# Tuning a minibinder against a ProQ/FinO domain-containing protein

A tryptophan lies within reach on one helix of the target, a ProQ/FinO domain-containing protein, with leucines and arginines nearby. A 63-residue minibinder meets this site with two helices. Nothing here has been assayed: the structures and all effects on binding are a model's predictions.

Target sequence: MEEPWMTNRGPIVAMALDVKKAEAINTLLVRRIDILPSKPGDIIRPFALGLWNDIRPLLKPDMPVMSLRRATSAFLHSKRYYFACAQPDSMRHDMAGNPIEPLSAEDRLAAQERIAALKQTQAKSPAPASEPKSPPPASSKAELIRASLLGGRKLSDRVAR

Starting binder: PRFRAGLSDEDLDALEDLASFAEFEAEYREAQRSKSPAARRWYRVWYRFFRDYYRAVLARLLR

Predicted complex (target, then binder):
């Protein structure tokens, strides 16, 4: 057996969700950047250290910086991004998608630990991993969920623990 | 056309960048308080992705 992040199936590729996250970045920019996957099956490429210096100037002038930061962060926190970084031969890439240097052992380890923790949590999910497709009743709980997505209530719940 | 209340357009862009960084910094600090060790380690990698840019913005504003 191998570590949870190991694979023999070739490079780590984007799924539909990863492409959506990449498109959320690209649509904020004055031009698309080749480091991002554009369709499922495209390779997920770890970002160069400091690539934000190259991405930030491409923000459309009428778009908020905070939107770009959040979209970029969502991509960088995705499971398949961690998986790409965790590979023992992982490389960082420039905006054109060219490999420029290997990830450090420290950064690979951080990604590996993240993947191992995520897979352990998913494996520990109770048997009903598939939620019933019953929609919740339309109620003031939607307000609670929206507040949670803004981070305030969720943050308090975690701290109150 | 650059000065308005003593701030250039470049200065206004830098202030927007810093406001974005304040939200980012708060998210990072909260993750260090409340997340698992593996998540905290990854948040340090994530933090470094943005840090040098924002340090440069701040240095520019303090000149």
């Amino acid at each position: 057996m191998e570590e949870p992040w190991m694979t023999n199936r070739g490079p780590i590729v984007a799924m539909a969700l990863d492409v959506k996250k990449a498109e959320a970045i690209n649509t904020l920019l004055v031009r698309r950047i080749d480091i991002l996957p554009s369709k499922p099956g495209d390779i997920i490429r770890p970002f160069a250290l400091g690539l934000w210096n190259d991405i930030r100037p491409l923000l459309k002038p009428d778009m908020p910086v905070m939107s770009l930061r959040r979209a970029t962060s969502a991509f960088l926190h995705s499971k398949r991004y961690y998986f790409a970084c965790a590979q023992p031969d992982s490389m960082r890439h420039d905006m054109a998608g060219n490999p420029i240097e290997p990830l450090s052992a420290e950064d690979r380890l951080a990604a590996q630990e993240r993947i191992a923790a995520l897979k352990q949590t998913q494996a520990k999910s109770p048997a009903p991993a598939s939620e019933p497709k019953s929609p919740p009743p339309a109620s003031s709980k939607a307000e609670l969920i929206r507040a949670s997505l803004l981070g305030g209530r969720k943050l308090s719940d975690r701290v109150a623990r | 056309p650059r000065f308005r209340a003593g701030l250039s357009d470049e200065d206004l862009d830098a202030l927007e960048d810093l406001a974005s960084f304040a939200e980012f910094e708060a998210e990072y600090r909260e993750a260090q308080r409340s997340k698992s060790p593996a998540a905290r380690r990854w948040y340090r990698v994530w933090y470094r992705f943005f840090r040098d840019y924002y340090r440069a913005v701040l240095a520019r504003l303090l000149r």

That tryptophan is the target's W52. The binder's second helix lays aromatic side chains over it and the adjoining surface, while its first helix turns a largely acidic face toward the target's R56, V65, M66, R69 and R70. Each round makes one swap in the best design so far and is judged against that design.

1. The opening swap is R to T at position 41, on the binder's second helix, where the arginine forms a salt bridge with the target's E113. The predicted binding call is a loss, so R41 stays. Threonine rests against the target's A110, the binder shifts, and its S20 loses touch with the target's V65. The short side chain probably cannot span the distance to E113.

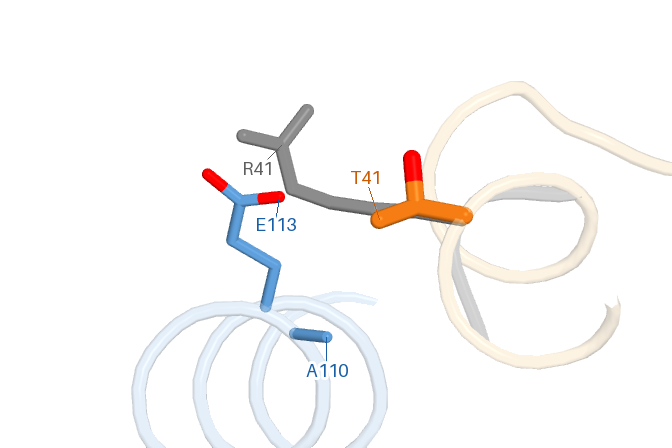
R to T at position 41 near the target's A110 and E113, with the old binder overlaid on the new pose, the old side chain gray, the new one orange and target residues blue. The close-ups each come from a single predicted structure, whose polar contacts are dashed; a bond that most other predictions lack is treated as absent in the text.

2. Next is A to L at position 39, a second-helix alanine that only grazes the target's R114. This variant is predicted to be a weaker binder than the starting design and is set aside. Leucine does press against R114, but the binder moves and its S20 parts from the target's V65. Making room for the larger group may unsettle the fit elsewhere.

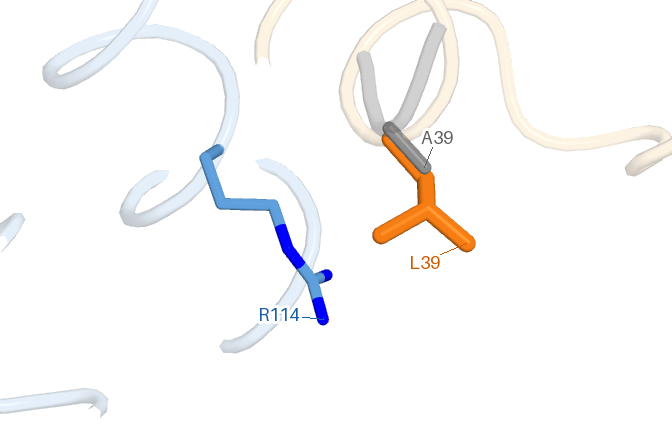
A to L at position 39, beside the target's R114.

3. On the first helix, S20 lies against the target's V65 and M66. The binder is modified through S to D at position 20, and its predicted affinity rises, making this the best design so far. Aspartate keeps those contacts and also meets the target's R69, forming a salt bridge. A negative charge placed beside that arginine is the likely source of the gain.

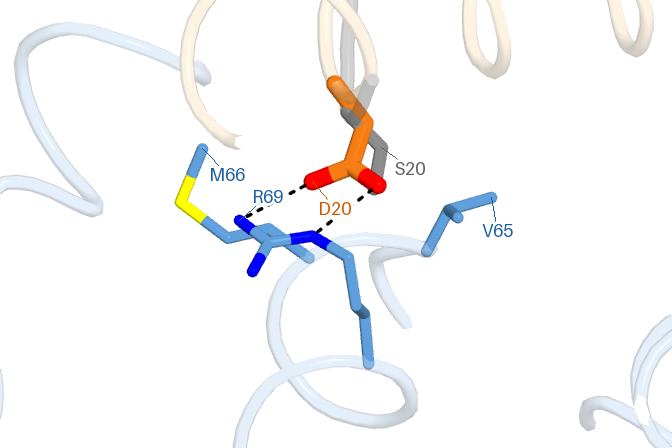
S to D at position 20 with the target's V65, M66 and R69, the old binder overlaid on the new pose.

4. This round tries D to A at position 13, where the first-helix aspartate makes only glancing contact with the target's R56. The computed call on binding is a gain, and A13 is carried forward with D20. Alanine is just as marginal a neighbor of R56, so the contacts do not explain the result. It may help by favoring the helix or by easing repulsion along an acidic stretch of the binder.

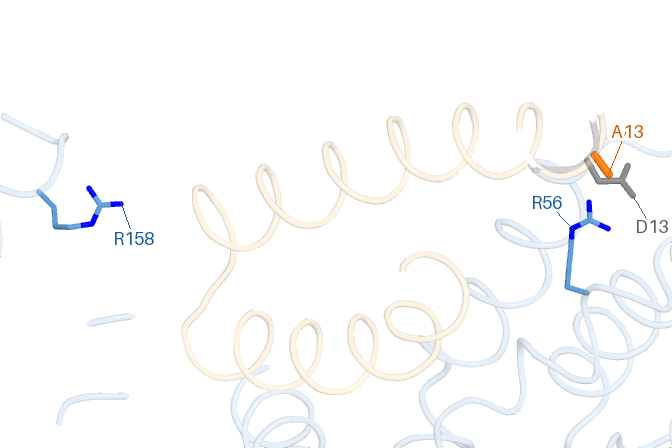
D to A at position 13, with the target's R56 and R158.

5. The swap of A to L at position 39 returns in the updated binder, whose alanine now sits against the target's R114. The variant is expected to bind more weakly than the best design so far, so alanine remains. Leucine also contacts R114, but the binder's W42 loses its hydrogen bond to the backbone of the target's L76. As before, extra bulk here seems to disturb another contact.

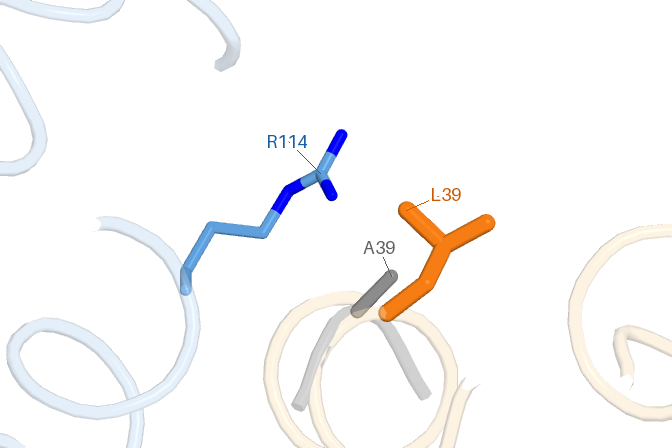
A to L at position 39 by the target's R114, the old binder overlaid on the new pose.

6. The same alanine, resting on the target's R114, is changed through A to S at position 39. Modelled affinity holds about steady, and the swap is not kept. Serine only brushes R114. Taken with the leucine rounds, this suggests that small size matters more here than close contact with the arginine.

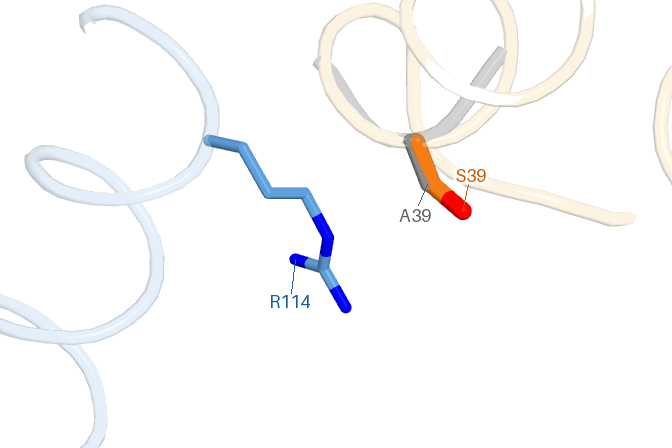
A to S at position 39, beside the target's R114.

7. Next comes W to D at position 46. This second-helix tryptophan hydrogen-bonds to the target's S73 and lies against S73, L76 and H77. The binding prediction is a loss, and W46 stays. Aspartate touches H77 and hydrogen-bonds to it but gives up S73 and L76, while some first-helix salt bridges rearrange. A charged group is probably costly to shield from water so near a leucine.

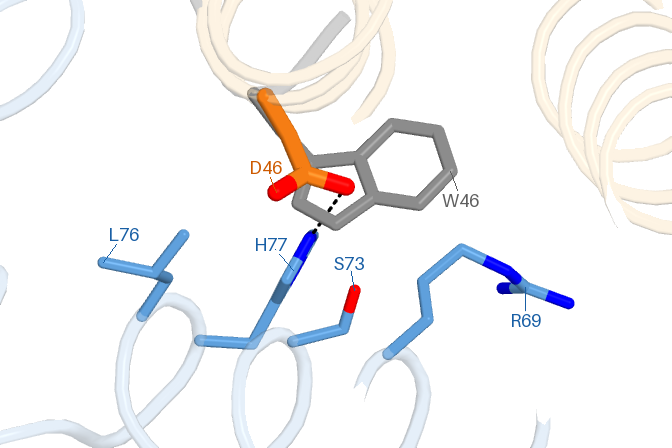
W to D at position 46, among the target's R69, S73, L76 and H77.

8. The swap of W to N at position 46 again replaces the ring that meets the target's S73, L76 and H77. In predicted binding, this variant is much the same as the best design so far, which keeps its tryptophan. Asparagine contacts L76 and H77 without the bond to S73, and the salt bridges rearrange as they do with aspartate. Since the two replacements are similar in size, staying neutral and touching L76 appear to count for more than the large ring.

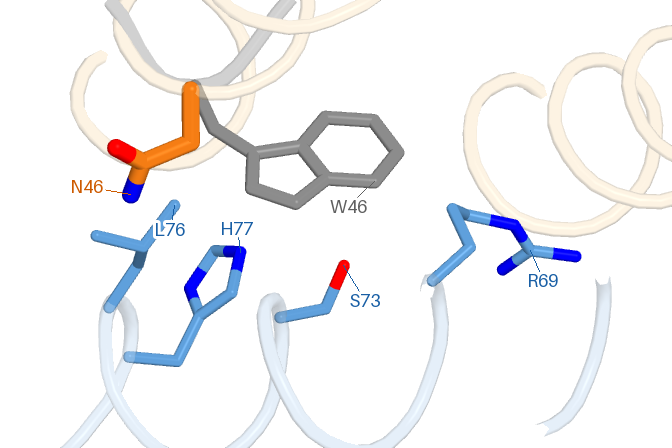
W to N at position 46, among the target's R69, S73, L76 and H77.

9. On the first helix, F24 leans on the target's R69. With F to R at position 24, computed affinity falls sharply, and the swap is dropped. The new arginine hardly reaches R69, and the binder shifts: its D17 and F21 engage R69, while its E16 and D20 leave the target's V65. Repulsion between the two positive side chains is a plausible cause.

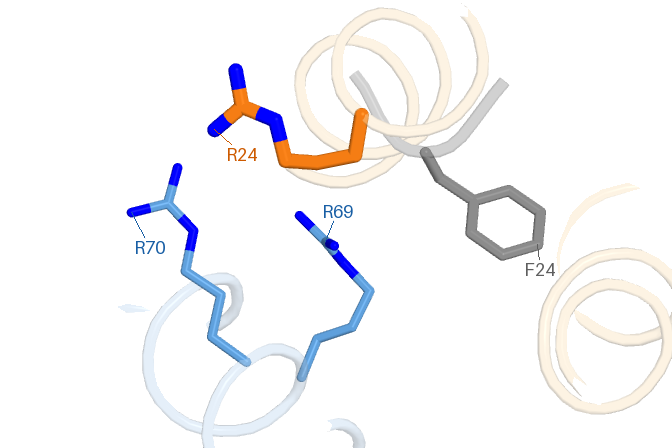
F to R at position 24 near the target's R69 and R70, the old binder overlaid on the new pose.

10. This round tries F to H at position 49, where the second-helix ring nestles among the target's F47, L51, W52, T72 and L76. The predicted call is a large loss of binding, so F49 is retained. Histidine finds no lasting contact with the target, and the binder changes position. Although aromatic, it is smaller and much more polar, which probably suits this hydrophobic patch poorly.

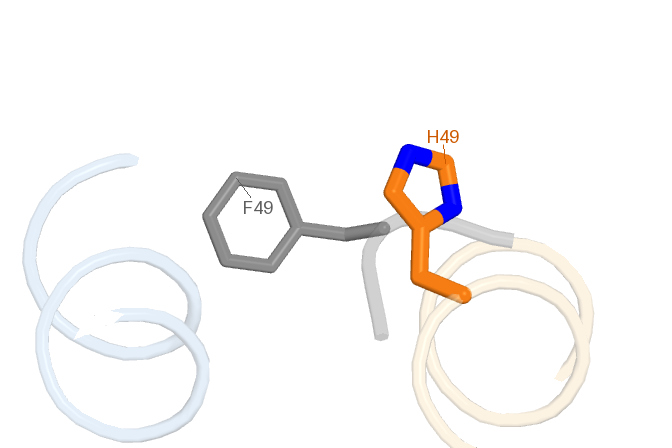
F to H at position 49, the old binder overlaid on the new pose, with no target residue near enough to draw.

11. One helical turn along, Y to E at position 53 replaces a tyrosine lying against the target's W52, N53 and R56. The variant is predicted to be a far weaker binder than the best design so far and is discarded. The model cannot place it reliably, so no new contacts can be read. Glutamate could in principle pair with R56, but it likely cannot replace a broad ring against W52.

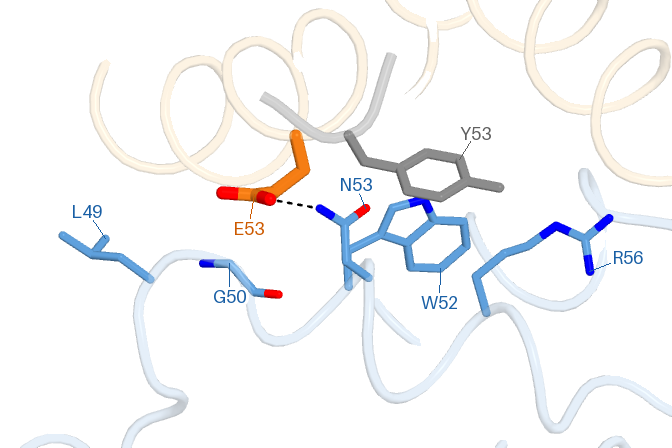
Y to E at position 53, with the target's L49, G50, W52, N53 and R56.

12. The binder is next modified through F to P at position 49, the ring surrounded by the target's F47, L51, W52, T72 and L76. Expected affinity drops steeply, and phenylalanine stays. No dependable arrangement of the complex emerges. Proline removes the ring and also lacks the backbone hydrogen-bond donor a helix needs, so both packing and helix shape may suffer.

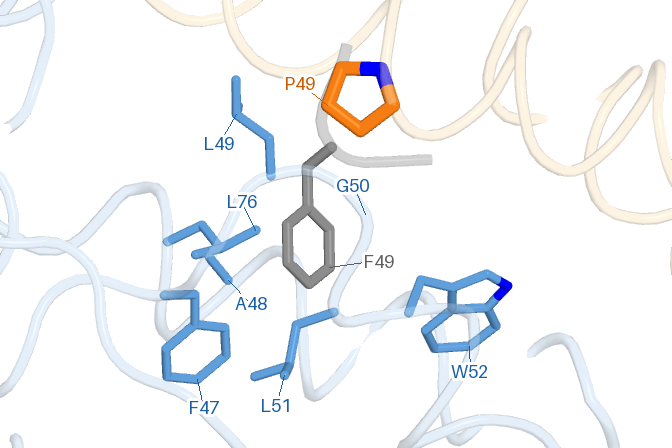
F to P at position 49, overlaid on the earlier design's pose, with target residues including F47, L51, W52 and L76.

13. The swap of D to E at position 20 lengthens an acid that touches the target's V65 and forms a salt bridge with R69. The computed binding call is a loss, so D20 remains. Glutamate keeps those contacts and adds the target's M66, while the binder's E23 loses its bridge to R69. That bridge also vanishes in round 8 without evident cost, so the contacts give no clear explanation. The more flexible side chain may cost more to hold in place.

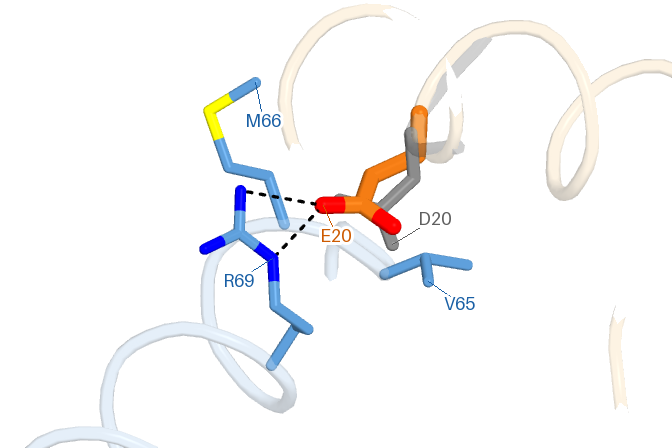
D to E at position 20, with the target's V65, M66 and R69.

14. On the second helix, R to K at position 48 alters the partner in a salt bridge with the target's D107. The variant is modelled as binding about as well as the best design so far and is not adopted. Lysine makes the same bridge, suggesting that either positive group serves here.

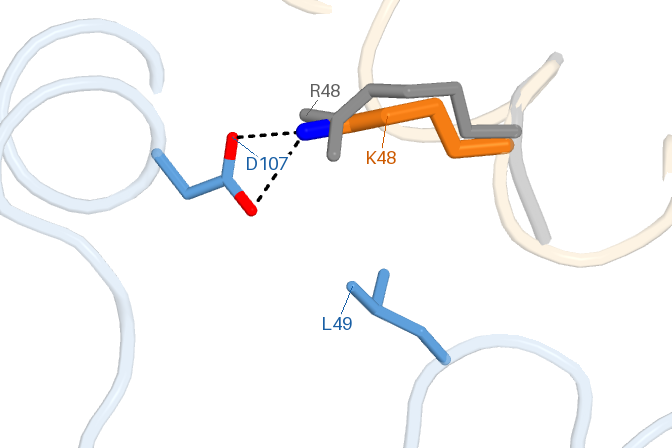
R to K at position 48, with the target's L49 and D107.

15. The first helix's E16 touches the target's V65 and hydrogen-bonds to its backbone. After E to R at position 16, predicted affinity stays roughly level, and E16 is kept. Arginine only skims V65. Elsewhere, the binder's E23 loses its bridges to the target's R69 and R70, while the binder's D20 and Y54 pick up the target's M66 and R69, respectively. These changes may cancel, or the lost contacts may be worth little.

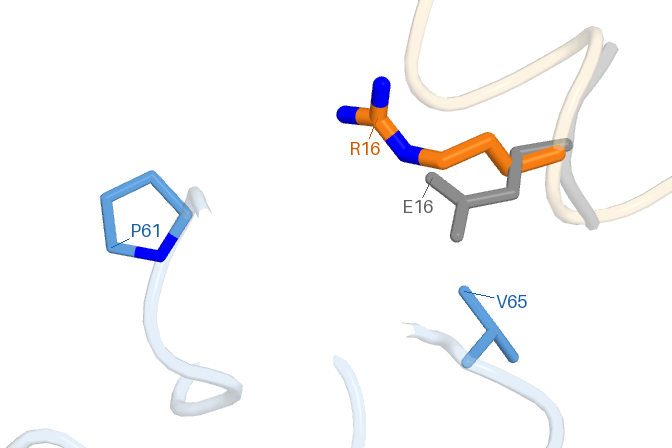
E to R at position 16 near the target's P61 and V65, the old binder overlaid on the new pose.

16. Next is D to F at position 20, where aspartate contacts the target's V65 and pairs with R69. The binding prediction is a large loss, and the swap is rejected. The variant's placement on the target is too uncertain to interpret. Phenylalanine cannot form the salt bridge, and its ring may crowd a space that accommodates serine or aspartate.

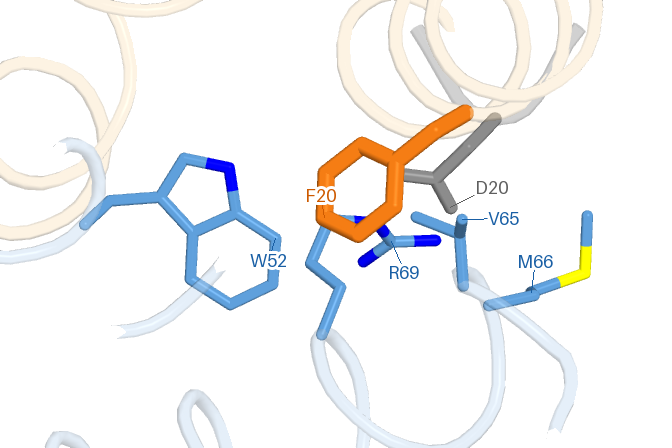
D to F at position 20, overlaid on the earlier design's pose, with the target's W52, V65, M66 and R69.

17. This round tries F to L at position 24, replacing the first-helix ring that rests on the target's R69. The variant is predicted to be a stronger binder and becomes the best design so far. Leucine still lies against R69, the binder's D20 gains contact with the target's M66, and the binder's E23 gives up its bridge to R69. A smaller nonpolar group may fit the arginine's hydrocarbon stem better, without the like charge introduced in round 9.

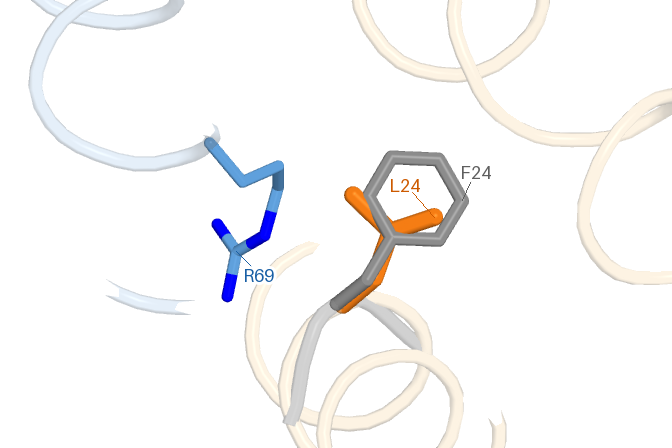
F to L at position 24, beside the target's R69.

18. With L24 in place, the binder is again modified through D to F at position 20. The aspartate now touches the target's V65, M66 and R69, keeping its salt bridge to the last. Computed affinity falls a long way, so D20 stays. Once more the model finds no convincing placement, which suggests that a smaller neighbor at position 24 does not offset the added bulk and missing charge.

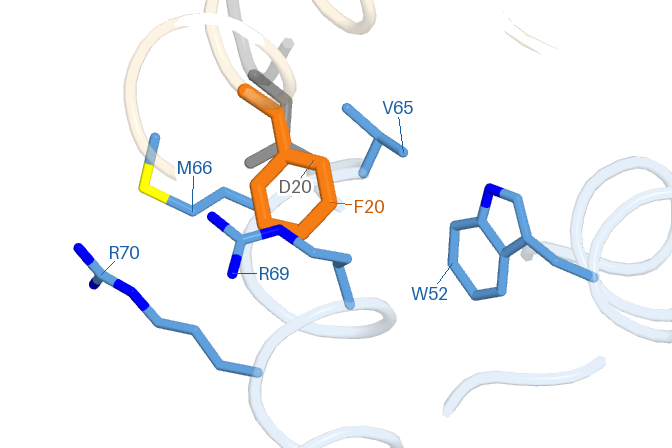
D to F at position 20, overlaid on the earlier design's pose, with the target's W52, V65, M66, R69 and R70.

19. The swap of R to Y at position 41 replaces an arginine that lies on the target's A110 and forms a salt bridge with E113. The predicted binding call is essentially no change, and R41 is retained. Tyrosine contacts the target's L109, A110 and E113 and hydrogen-bonds to the backbone of E106. Unlike threonine, it seems large enough to repay the lost bridge with other contacts.

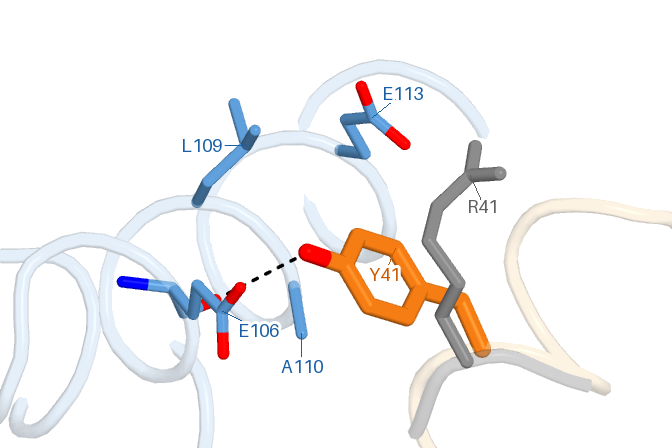
R to Y at position 41, with the target's E106, L109, A110 and E113.

The best design overall comes from round 17 and combines D to A at position 13, S to D at position 20 and F to L at position 24. It is predicted to bind far better than the starting design, and its interface is modelled with confidence.

Final binder: PRFRAGLSDEDLAALEDLADFAELEAEYREAQRSKSPAARRWYRVWYRFFRDYYRAVLARLLR

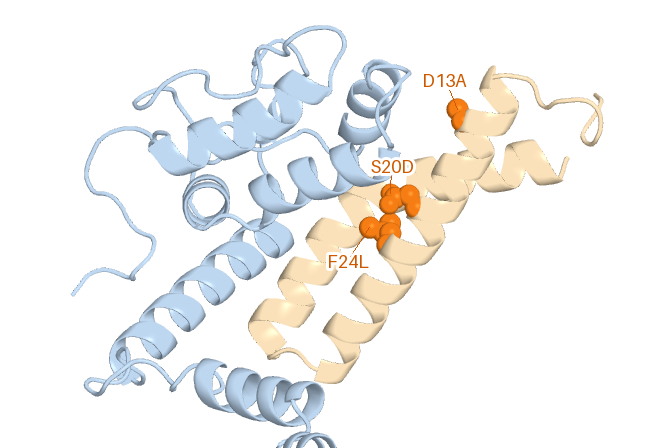
The whole final complex, with the target pale blue, the binder pale orange and the side chains that differ from the start shown as orange spheres.

For this target, the predictions favor an aromatic core on the binder's second helix. F49 fills the patch formed by the target's F47, L51, W52 and L76, and the binder's Y53 covers the target's W52, N53 and R56. The binder's W42 and F50 also pack broadly, though no swap tests them. Position 46 accepts tryptophan or asparagine, both neutral and both touching the target's L76. Position 41 suits a side chain long enough to reach the target's E113, position 48 takes arginine or lysine, and position 39 does best when small.

On the first helix, the predictions favor a short acid at position 20 and leucine at position 24, giving the target's R69 both a charge partner and a nonpolar surface. Alanine is preferred to aspartate at position 13, while position 16 tolerates a reversal of charge. The largest predicted losses, and so the choices most worth avoiding, are histidine or proline at 49, glutamate at 53, phenylalanine at 20 and arginine at 24. Glutamate at 20, leucine at 39, threonine at 41 and aspartate at 46 are also disfavored.